# Recognition of a fibronectin-binding protein by an antibody Fv

The target, a fibronectin-binding protein from Paracoccaceae (possibly one domain of it): MDKFRRGMLVALAALPLVQGAQAQGVGLSGAYVAYGLNPDGSAYQGDVTIIHAGQSVAMTWRIGNDTYRGEGTLEGRVLSVNWGDGQPVIYVVMPNGALHGTWADGTALEKLVPD

The starting antibody Fv: VH: QVQLVQSGAEVKKPGSSVKVSCKASGGTISNHLIGWVRQAPGQGLEWVGSVFAFFDVINYARKFQGRVTITADKSSNIAYMELTSLRFEDTAVYYCARLVLVPPFASPEQRKGLMEVWGQGTTVTVSS VL: QSALTQPPSASGSPGQSVTISCTGTYNDIGGGETVSWYQQHAGKVPKLMIFENSNRPSGVPDRFSGSKSGNTASLTVSGLQAEDEADYYCSSRDSTTGAYVFGGGTKLTVL

The predicted pose of the binder on its target:
């Protein structure tokens, strides 16, 4: 059966079943190159390290001479990371392992490409 | 280090088109913001448009909307600016630039190594 | 008409300070867009002197400084030297279009 077993839709069936778009067998831990667009349209680049354990994710950005740290959770394919500015960075985990994200209330963009 | 080398000077008739190339060496262009700027003789600087190919973000200055196409070829590391329906007023030097990288929480003292690079310019002359 | 208004000229004697203004609107200076300043000597390609309102790229002397307040950005050149004689342009992004714009330029003369 398709993994959405549904025979009947509701609360999804017992065991061998659907976990939606979770990146099963794929961890996010590792090094990435960050490419971004700031809210004012200027570009940035940097390096990112992700440590992923269970649903918990810790991230370190190194951009220019600055280091930023954040912690968040992965739920399905959506990673939400708090880095101390009140507004999270939200990423979607892509099939190829890249992360496509936004911050600053959707006015800024960032892509993380596995190194 | 990164250099931008532009195609050579062009002489064009009114109503025709010109396509200026901007090739990078020592670095890439598709993952940077590439701007196009022109300067008519004796006049000020004027933005034509910009492209960030990695994000598929393209912006054209209002004056050129409908006559300009800006692209970047990732495999050849060349950016292009094409201007159509040329007029005498389009006579100018056209520059490409790989714009400065700006960290998200900009600190004035943190900008070492973050350089903006300009091409040498391409003179386009529109005459009959 | 240029989207950003600069005085057409400015001048000062060596060692003095000169401030060049750049006035726009909420959509290009006042609201959150950032200002860059470019220097252009005659016959040369432009050089970025200030970005993000007040930041200097590597290699730009600290006697060049930038600031903004409301809809007006300012470039100040202190300790004026002969080689500072050039044209100066402010630039920002117009938030309504996403496109960059230049000011009309200011010719700085060192007396």
């Amino acid at each position: 059966m398709d993994k959405f077993r549904r025979g009947m839709l509701v609360a999804l069936a017992a065991l061998p079943l659907v976990q939606g778009a979770q990146a099963q067998g794929v961890g996010l831990s590792g090094a990435y190159v960050a490419y971004g667009l700031n809210p004012d349209g200027s570009a940035y680049q940097g390096d990112v390290t992700i440590i992923h354990a269970g649903q918990s994710v810790a991230m370190t950005w190194r951009i220019g001479n600055d280091t930023y740290r954040g912690e968040g959770t992965l739920e399905g394919r959506v990673l939400s990371v708090n880095w101390g500015d009140g507004q999270p960075v939200i990423y979607v985990v892509m099939p190829n392992g890249a992360l496509h994200g936004t911050w600053a209330d959707g006015t800024a963009l960032e892509k993380l490409v596995p190194d | 280090q990164v250099q931008l080398v532009q195609s050579g000077a062009e002489v064009k008739k009114p109503g025709s088109s010109v396509k200026v190339s901007c090739k990078a060496s020592g670095g890439t262009i598709s993952n940077h913001l590439i701007g196009w700027v022109r300067q008519a003789p004796g006049q000020g600087l004027e933005w034509v448009g910009s492209v960030f190919a990695f994000f598929d973000v393209i912006n054209y200055a209002r004056k050129f909307q409908g006559r300009v196409t800006i692209t970047a070829d990732k495999s050849s590391n060349i950016a292009y600016m094409e201007l159509t329906s040329l007029r005498f007023e389009d006579t100018a030097v056209y520059y490409c630039a790989r714009l400065v990288l700006v960290p998200p929480f900009a600190s004035p003292e943190q900008r070492k190594g973050l350089m903006e690079v300009w091409g040498q310019g391409t003179t386009v002359t529109v005459s009959s | 008409q240029s989207a950003l208004t600069q005085p057409p000229s400015a001048s000062g004697s060596p060692g003095q300070s000169v401030t060049i203004s750049c006035t726009g609107t909420y959509n290009d200076i006042g609201g959150g867009e950032t200002v860059s300043w470019y220097q252009q000597h005659a016959g040369k390609v432009p050089k970025l002197m200030i970005f993000e309102n007040s930041n200097r790229p590597s290699g730009v002397p600290d006697r060049f400084s930038g600031s903004k307040s409301g809809n007006t950005a300012s470039l100040t050149v202190s300790g004026l030297q002969a080689e500072d004689e050039a044209d100066y342009y402010c630039s920002s992004r117009d938030s309504t279009t996403g496109a960059y714009v230049f000011g009309g330029g200011t010719k700085l003369t060192v007396l």

The site lay across several target strands and their adjoining loops. One stretch ran from Y35, G36 and L37 through a loop bearing P39 and D40, then back along S42, A43, Y44 and Q45. Target L109 and K111 lay to one side, and I63, Y68, W83 and W103 offered a largely hydrophobic patch to the other.

All structures and outcomes here were computed, and none came from an assay. HC and LC mark the antibody's heavy and light chains, each numbered sequentially. Every variant was compared with the parent sequence, meaning the best design up to that point.

## The HC loops along the target strands

The first variant was HC L101G + HC V102P + LC R93I. HC L101 had rested on target A43, Y44 and Q45, while HC V102 touched S42 and hydrogen-bonded through its backbone to N38 and A43. LC R93 had bonded to the backbone of target P39 and D40.

The combination was predicted to impair binding severely, and no reliable pose emerged. Proline lacks a backbone NH, glycine has no side chain to pack, and isoleucine cannot make arginine's hydrogen bonds, so any of the three could have been responsible.

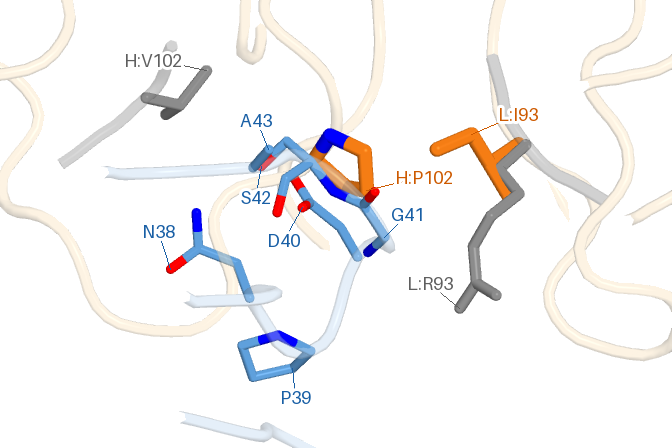
HC V102P and LC R93I overlaid on the parent's pose near target N38 to A43, with old side chains gray, new ones orange and target residues blue. Only one of the repeated predictions is pictured each time, with dashes for its possible hydrogen bonds; the text follows the consensus of the predictions, so the two can differ.

In HC F54Y + HC F55I + HC V102L + LC G32E, the two phenylalanines had shared target Y35 and K111, with HC F55 also covering G36, L37, L109 and E110. HC V102 had paired with target A43, and LC G32 had grazed D40.

Predicted binding was greatly impaired, leaving the placement uncertain. The new glutamate may have repelled target D40, although three reshaped HC side chains offered other explanations.

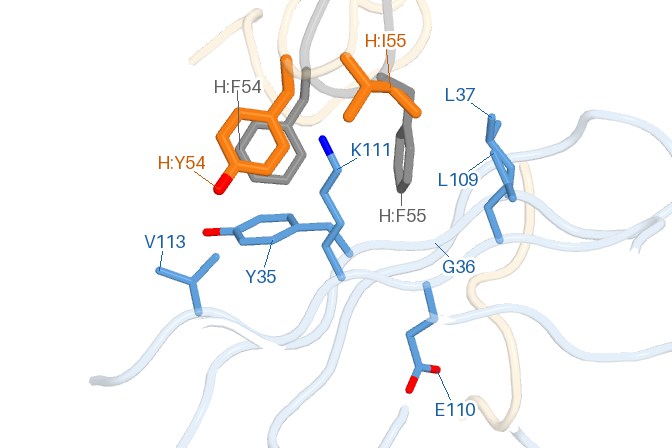
HC F55I and HC F54Y on the parent's pose, beside target Y35 to L37 and L109 to K111.

HC F55Y + HC L101A + HC P103G + LC R93K touched several parts of the site. The original residues had met, respectively, the surface around target L37, the stretch from A43 to Q45, I63, and the D40 loop.

This variant was predicted to impair binding sharply and had no dependable structure. Alanine and glycine probably reduced packing and loosened CDR-H3. Lysine kept arginine's charge but lacked its flat, multiply bonding guanidinium group.

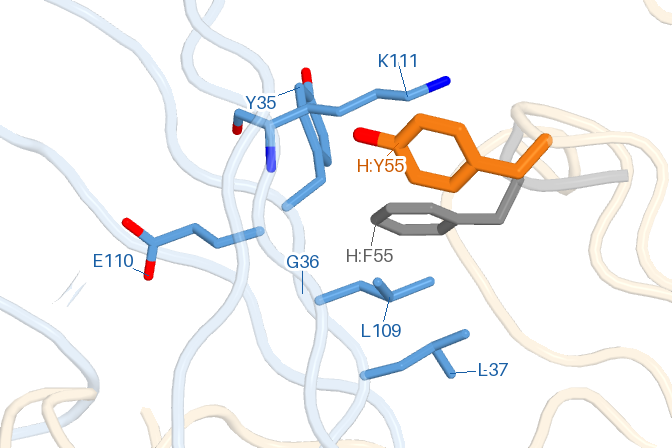
HC F55Y overlaid near target Y35, G36, L37, L109, E110 and K111.

Next came HC N31K + HC F55W + HC P103R + LC Y100H. HC N31 had touched target Y35 and made a backbone hydrogen bond to Q45. HC F55 had lain between target L37 and K111, HC P103 had met I63, and LC Y100 had brushed D40 to S42.

A large impairment of binding was predicted, and the antibody could not be placed with confidence. Tryptophan may have crowded the strands, or arginine may have been ill suited to the hydrophobic contact made by proline.

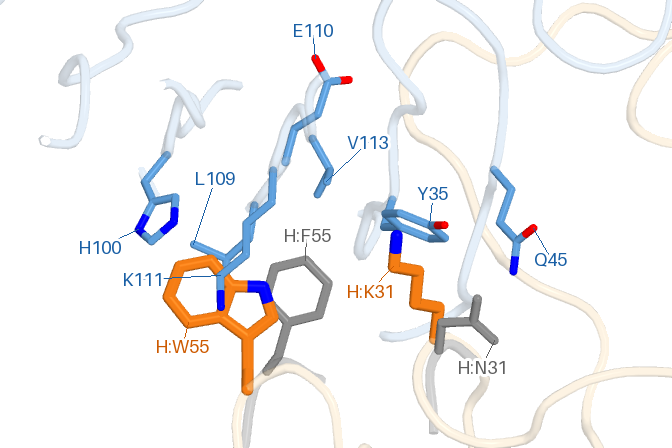
HC F55W and HC N31K on the parent's pose, with target Y35, Q45, L109 and K111 among the residues drawn.

## The aromatic patch and the D40 loop

HC N31I + HC F105W + LC R93Y replaced the asparagine beside target Y35 and Q45, the phenylalanine against target Y68 and W83, and the arginine bonded to the D40 loop.

Binding was predicted to be strongly impaired, with no trustworthy pose. An aromatic patch need not welcome a larger ring, and tyrosine would have removed a positive charge beside target D40. Neither effect was tested alone.

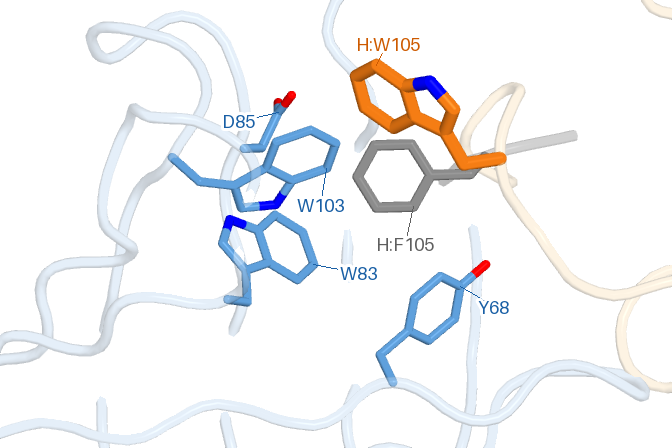
HC F105W overlaid among target Y68, W83, D85 and W103.

LC E33Y + LC T34D was confined to CDR-L1. LC E33 had only skimmed target D40, whereas LC T34 had hydrogen-bonded to it.

The pair was predicted to impair binding heavily, and the complex was left undefined. Exchanging a hydroxyl donor for a carboxylate plausibly turned attraction to D40 into repulsion, though the tyrosine may also have contributed.

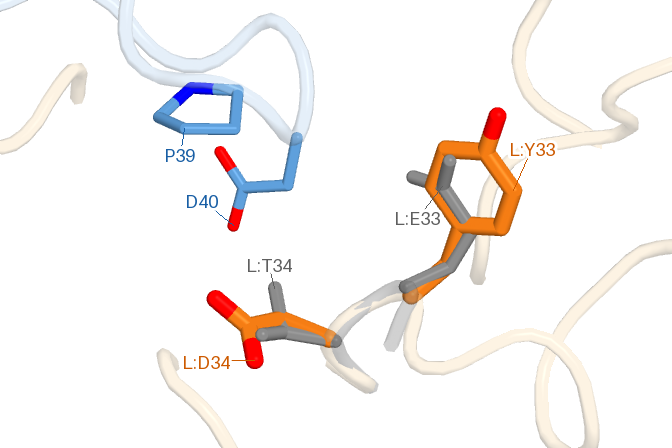
LC T34D and LC E33Y on the parent's pose, next to target P39 and D40.

## CDR-H3 and the margins of the site

HC Q110E + HC M115D introduced two acidic residues into CDR-H3. HC Q110 had leaned on target N65, and HC M115 had made no lasting contact with the target.

These replacements were predicted to improve binding, and the variant became the parent sequence. Neither new residue touched the target consistently, so the contacts did not explain the gain. An effect on the loop's own conformation was possible.

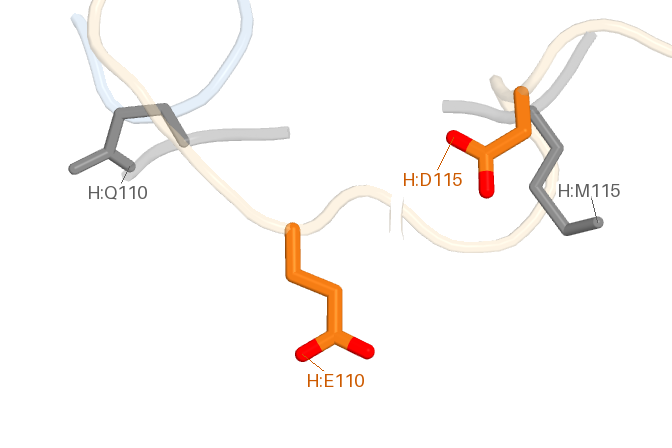
HC Q110E and HC M115D, with the earlier antibody overlaid on the variant's pose and no target residue near enough to draw.

On this background came HC N31F + HC L33Q + HC F105W + LC E33Y. HC N31 had contacted target Y35 and Q45, and HC L33 had lightly touched G41 and A43. HC F105 had sat against target Y68, W83 and W103, and LC E33 against D40.

The prediction was a severe impairment of binding, without a credible pose. Three larger aromatic side chains may have been too much for the site. HC F105W and LC E33Y had each appeared in a poor variant before, but always in company.

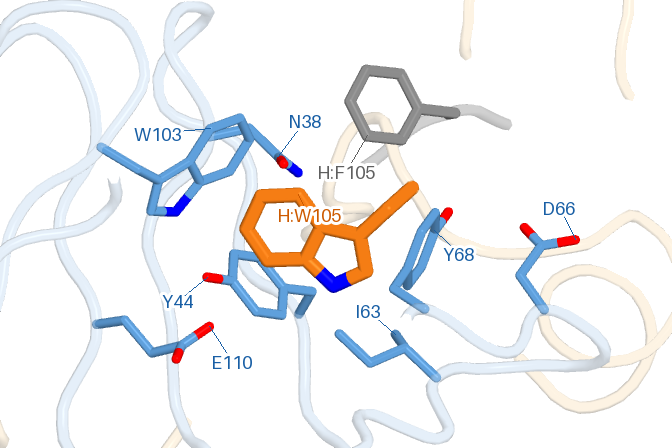
HC F105W overlaid near target Y44, I63, Y68 and W103.

HC P104M + LC E52R altered a proline nestled against target Y44, I63 and W103, and a glutamate lying close to the like charge of target D40.

The variant was predicted to impair binding and was set aside. Yet the methionine kept the proline's partners and added target Y68, the arginine formed a salt bridge with D40, and LC Y100 gained a hydrogen bond to the backbone of target G41. These contacts did not account for the loss. Proline's rigidity may have been worth more than the additions, or the arginine may have carried a hidden cost.

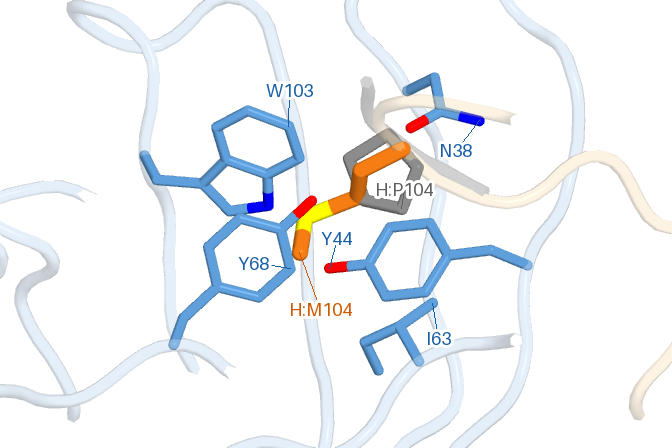
HC P104M among target N38, Y44, I63, Y68 and W103.

## CDR-H2 and the surface around Y35 and L37

In HC F54W + HC F55V + LC Y100F, the old HC F54 had contacted target Y35, K111 and V113, with a backbone hydrogen bond to K111. HC F55 had spread over the surface around target L37, and LC Y100 had grazed G41 and S42.

Predicted binding was drastically impaired, and no placement was convincing. Tryptophan may have been too bulky at HC 54, or valine too short to span the strands from HC 55.

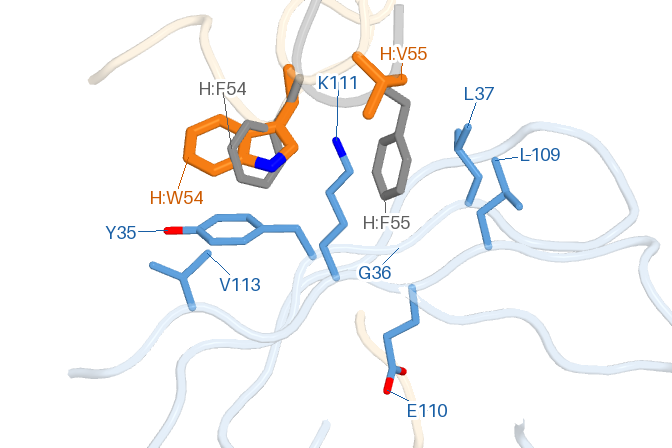
HC F55V and HC F54W on the parent's pose, beside target Y35, L37, K111 and V113.

HC F55Q + HC V102Y + LC E33T + LC Y100F again replaced the ring over target L37, along with the valine paired with target A43. The two LC residues had touched target D40 and, faintly, G41 and S42.

This set was predicted to impair binding greatly and yielded no reliable complex. A polar amide was probably a poor cover for target L37, and tyrosine at HC 102 may have obstructed the close approach that backbone pairing requires.

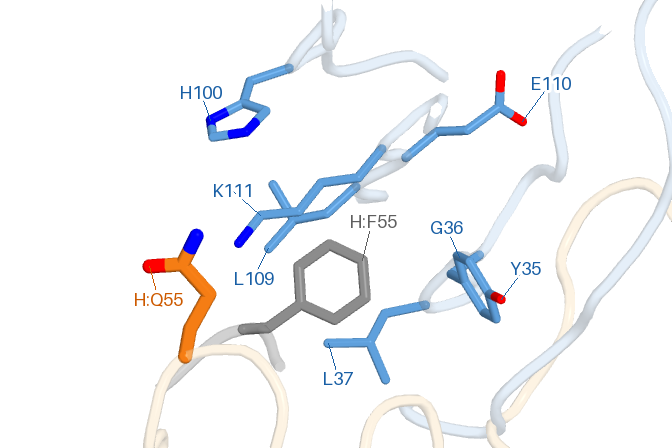
HC F55Q overlaid near target Y35, G36, L37, L109 and K111.

HC A53S + HC F55L + HC V100P + LC Y100R combined one extensive contact with three peripheral positions. HC F55 had covered target Y35 to L37 and L109 to K111, whereas HC A53 had no steady partner. HC V100 had just reached target A43, and LC Y100 had brushed G41 and S42.

An improvement in binding was predicted, and all four replacements entered the parent sequence. Leucine kept all the phenylalanine's partners except target E110. The proline still grazed A43, while the serine and arginine made no persistent contact.

The pose also shifted. HC L33 settled on target S42 and A43, and a new hydrogen bond from HC N31 to Q45 replaced its backbone bond. HC H32 lost its bond to Q45, and HC F54 no longer packed against K111.

Leucine may have fitted because it is nonpolar, longer than valine and, unlike valine or isoleucine, unbranched next to the backbone. The proline may also have stiffened CDR-H3, so credit could not be assigned to one replacement.

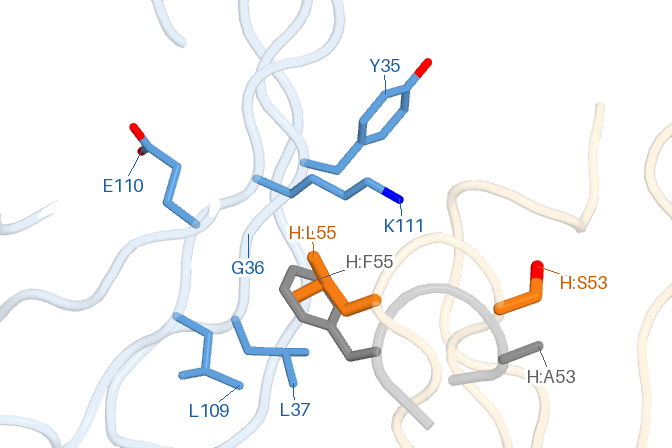
HC F55L and HC A53S beside target Y35, G36, L37, L109, E110 and K111.

## CDR-H3 and its CDR-H2 neighbor

HC L101F + HC P103M + HC F105Y changed residues that in this parent sequence lay against target A43 and Y44, against G64, and against Y68, W83 and W103, respectively.

Binding was predicted to be badly impaired, and the pose became uncertain. All three side chains grew and a proline was lost, suggesting that the loop needed a particular shape more than additional surface.

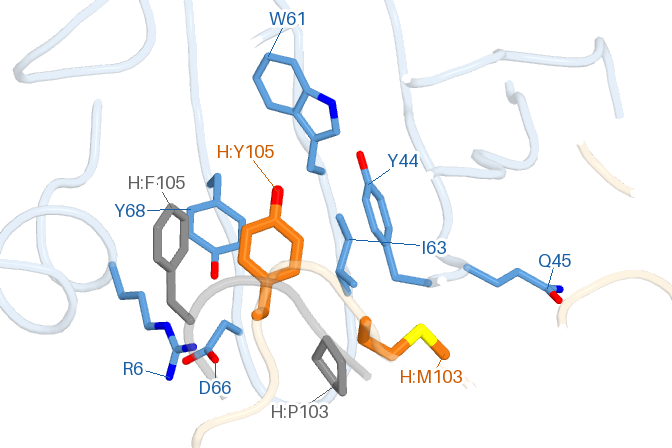
HC F105Y and HC P103M on the parent's pose, near target Y44, W61, I63, D66 and Y68.

In HC F54I + HC L99G + HC P108S, only the phenylalanine had been in steady contact with the target, at Y35.

The three together were predicted to improve binding and were carried forward. Isoleucine remained against target Y35 and regained the backbone hydrogen bond to K111, perhaps because a smaller side chain let the loop approach. The glycine and serine had no steady target partners, so any contribution from them was presumably indirect.

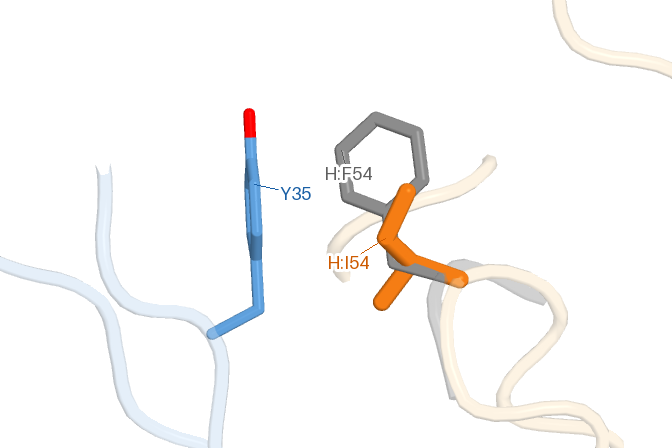
HC F54I next to target Y35.

HC I54F + HC G99A + HC E110Q + LC R100Y restored three starting residues and added a methyl group at HC 99. HC I54 had touched target Y35 and bonded to K111. HC E110 had by then formed a hydrogen bond to target N65, near the like-charged D66. HC G99 and LC R100 had no regular contacts.

The variant was predicted to impair binding, so the parent sequence stood. Phenylalanine kept target Y35 but lost the K111 bond, glutamine bonded to D66, and tyrosine grazed D40. Elsewhere, HC R111 gained a salt bridge to target D40 and HC P104 reached Y68, while HC P103 left G64 and LC R93 lost its bond to the D40 backbone. The lost backbone bonds may have outweighed the gains, although the four replacements were not separated.

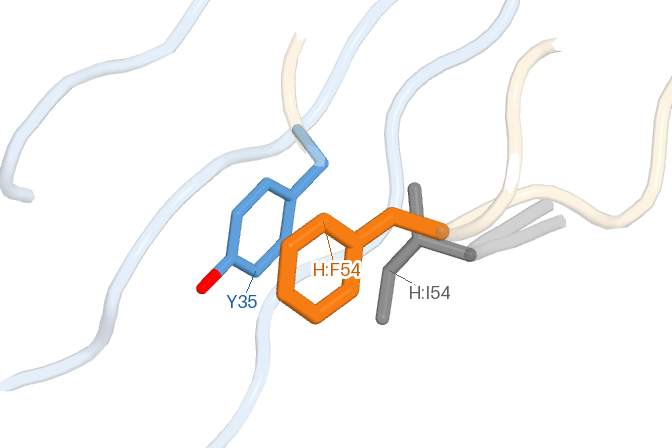
HC I54F next to target Y35.

## The interface as a whole

The best design carried HC A53S + HC F54I + HC F55L + HC L99G + HC V100P + HC P108S + HC Q110E + HC M115D + LC Y100R. It was predicted to bind far better than the starting antibody, with a confidently modelled interface.

Its sequence: VH: QVQLVQSGAEVKKPGSSVKVSCKASGGTISNHLIGWVRQAPGQGLEWVGSVFSILDVINYARKFQGRVTITADKSSNIAYMELTSLRFEDTAVYYCARGPLVPPFASSEERKGLDEVWGQGTTVTVSS VL: QSALTQPPSASGSPGQSVTISCTGTYNDIGGGETVSWYQQHAGKVPKLMIFENSNRPSGVPDRFSGSKSGNTASLTVSGLQAEDEADYYCSSRDSTTGARVFGGGTKLTVL

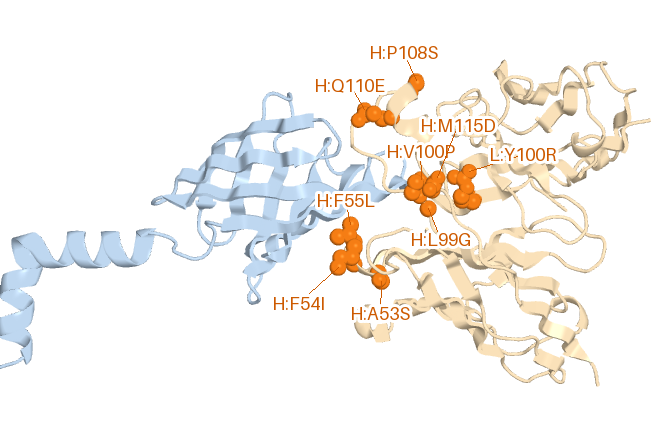
The whole final complex, with the target pale blue, the antibody pale orange and side chains that differ from the start as orange spheres.

The predictions favored keeping the core of CDR-H3. HC L101 packed on target A43 and Y44, and the compact HC V102 bonded through its backbone to N38 and A43. Prolines at HC 103 and 104 met target G64 and the Y44, I63 and W103 patch, while HC F105 lay against Y68 and W83. Every variant that altered this stretch fared worse, though always with several replacements at once.

Around target Y35, L37 and K111, the predictions favored medium aliphatic side chains, isoleucine at HC 54 and leucine at HC 55, supported by HC F52 and HC V57. Polar contacts came from HC N31 at target Q45, HC E110 at N65 and LC R93 at the D40 backbone.

The predictions argued against tryptophan or tyrosine at HC 54, 55 and 105, against replacing LC R93, and against new acidic residues facing target D40. Extra salt bridges to D40 did not suffice. The favored designs preserved the central fit while adjusting CDR-H2 and residues with little or no direct contact.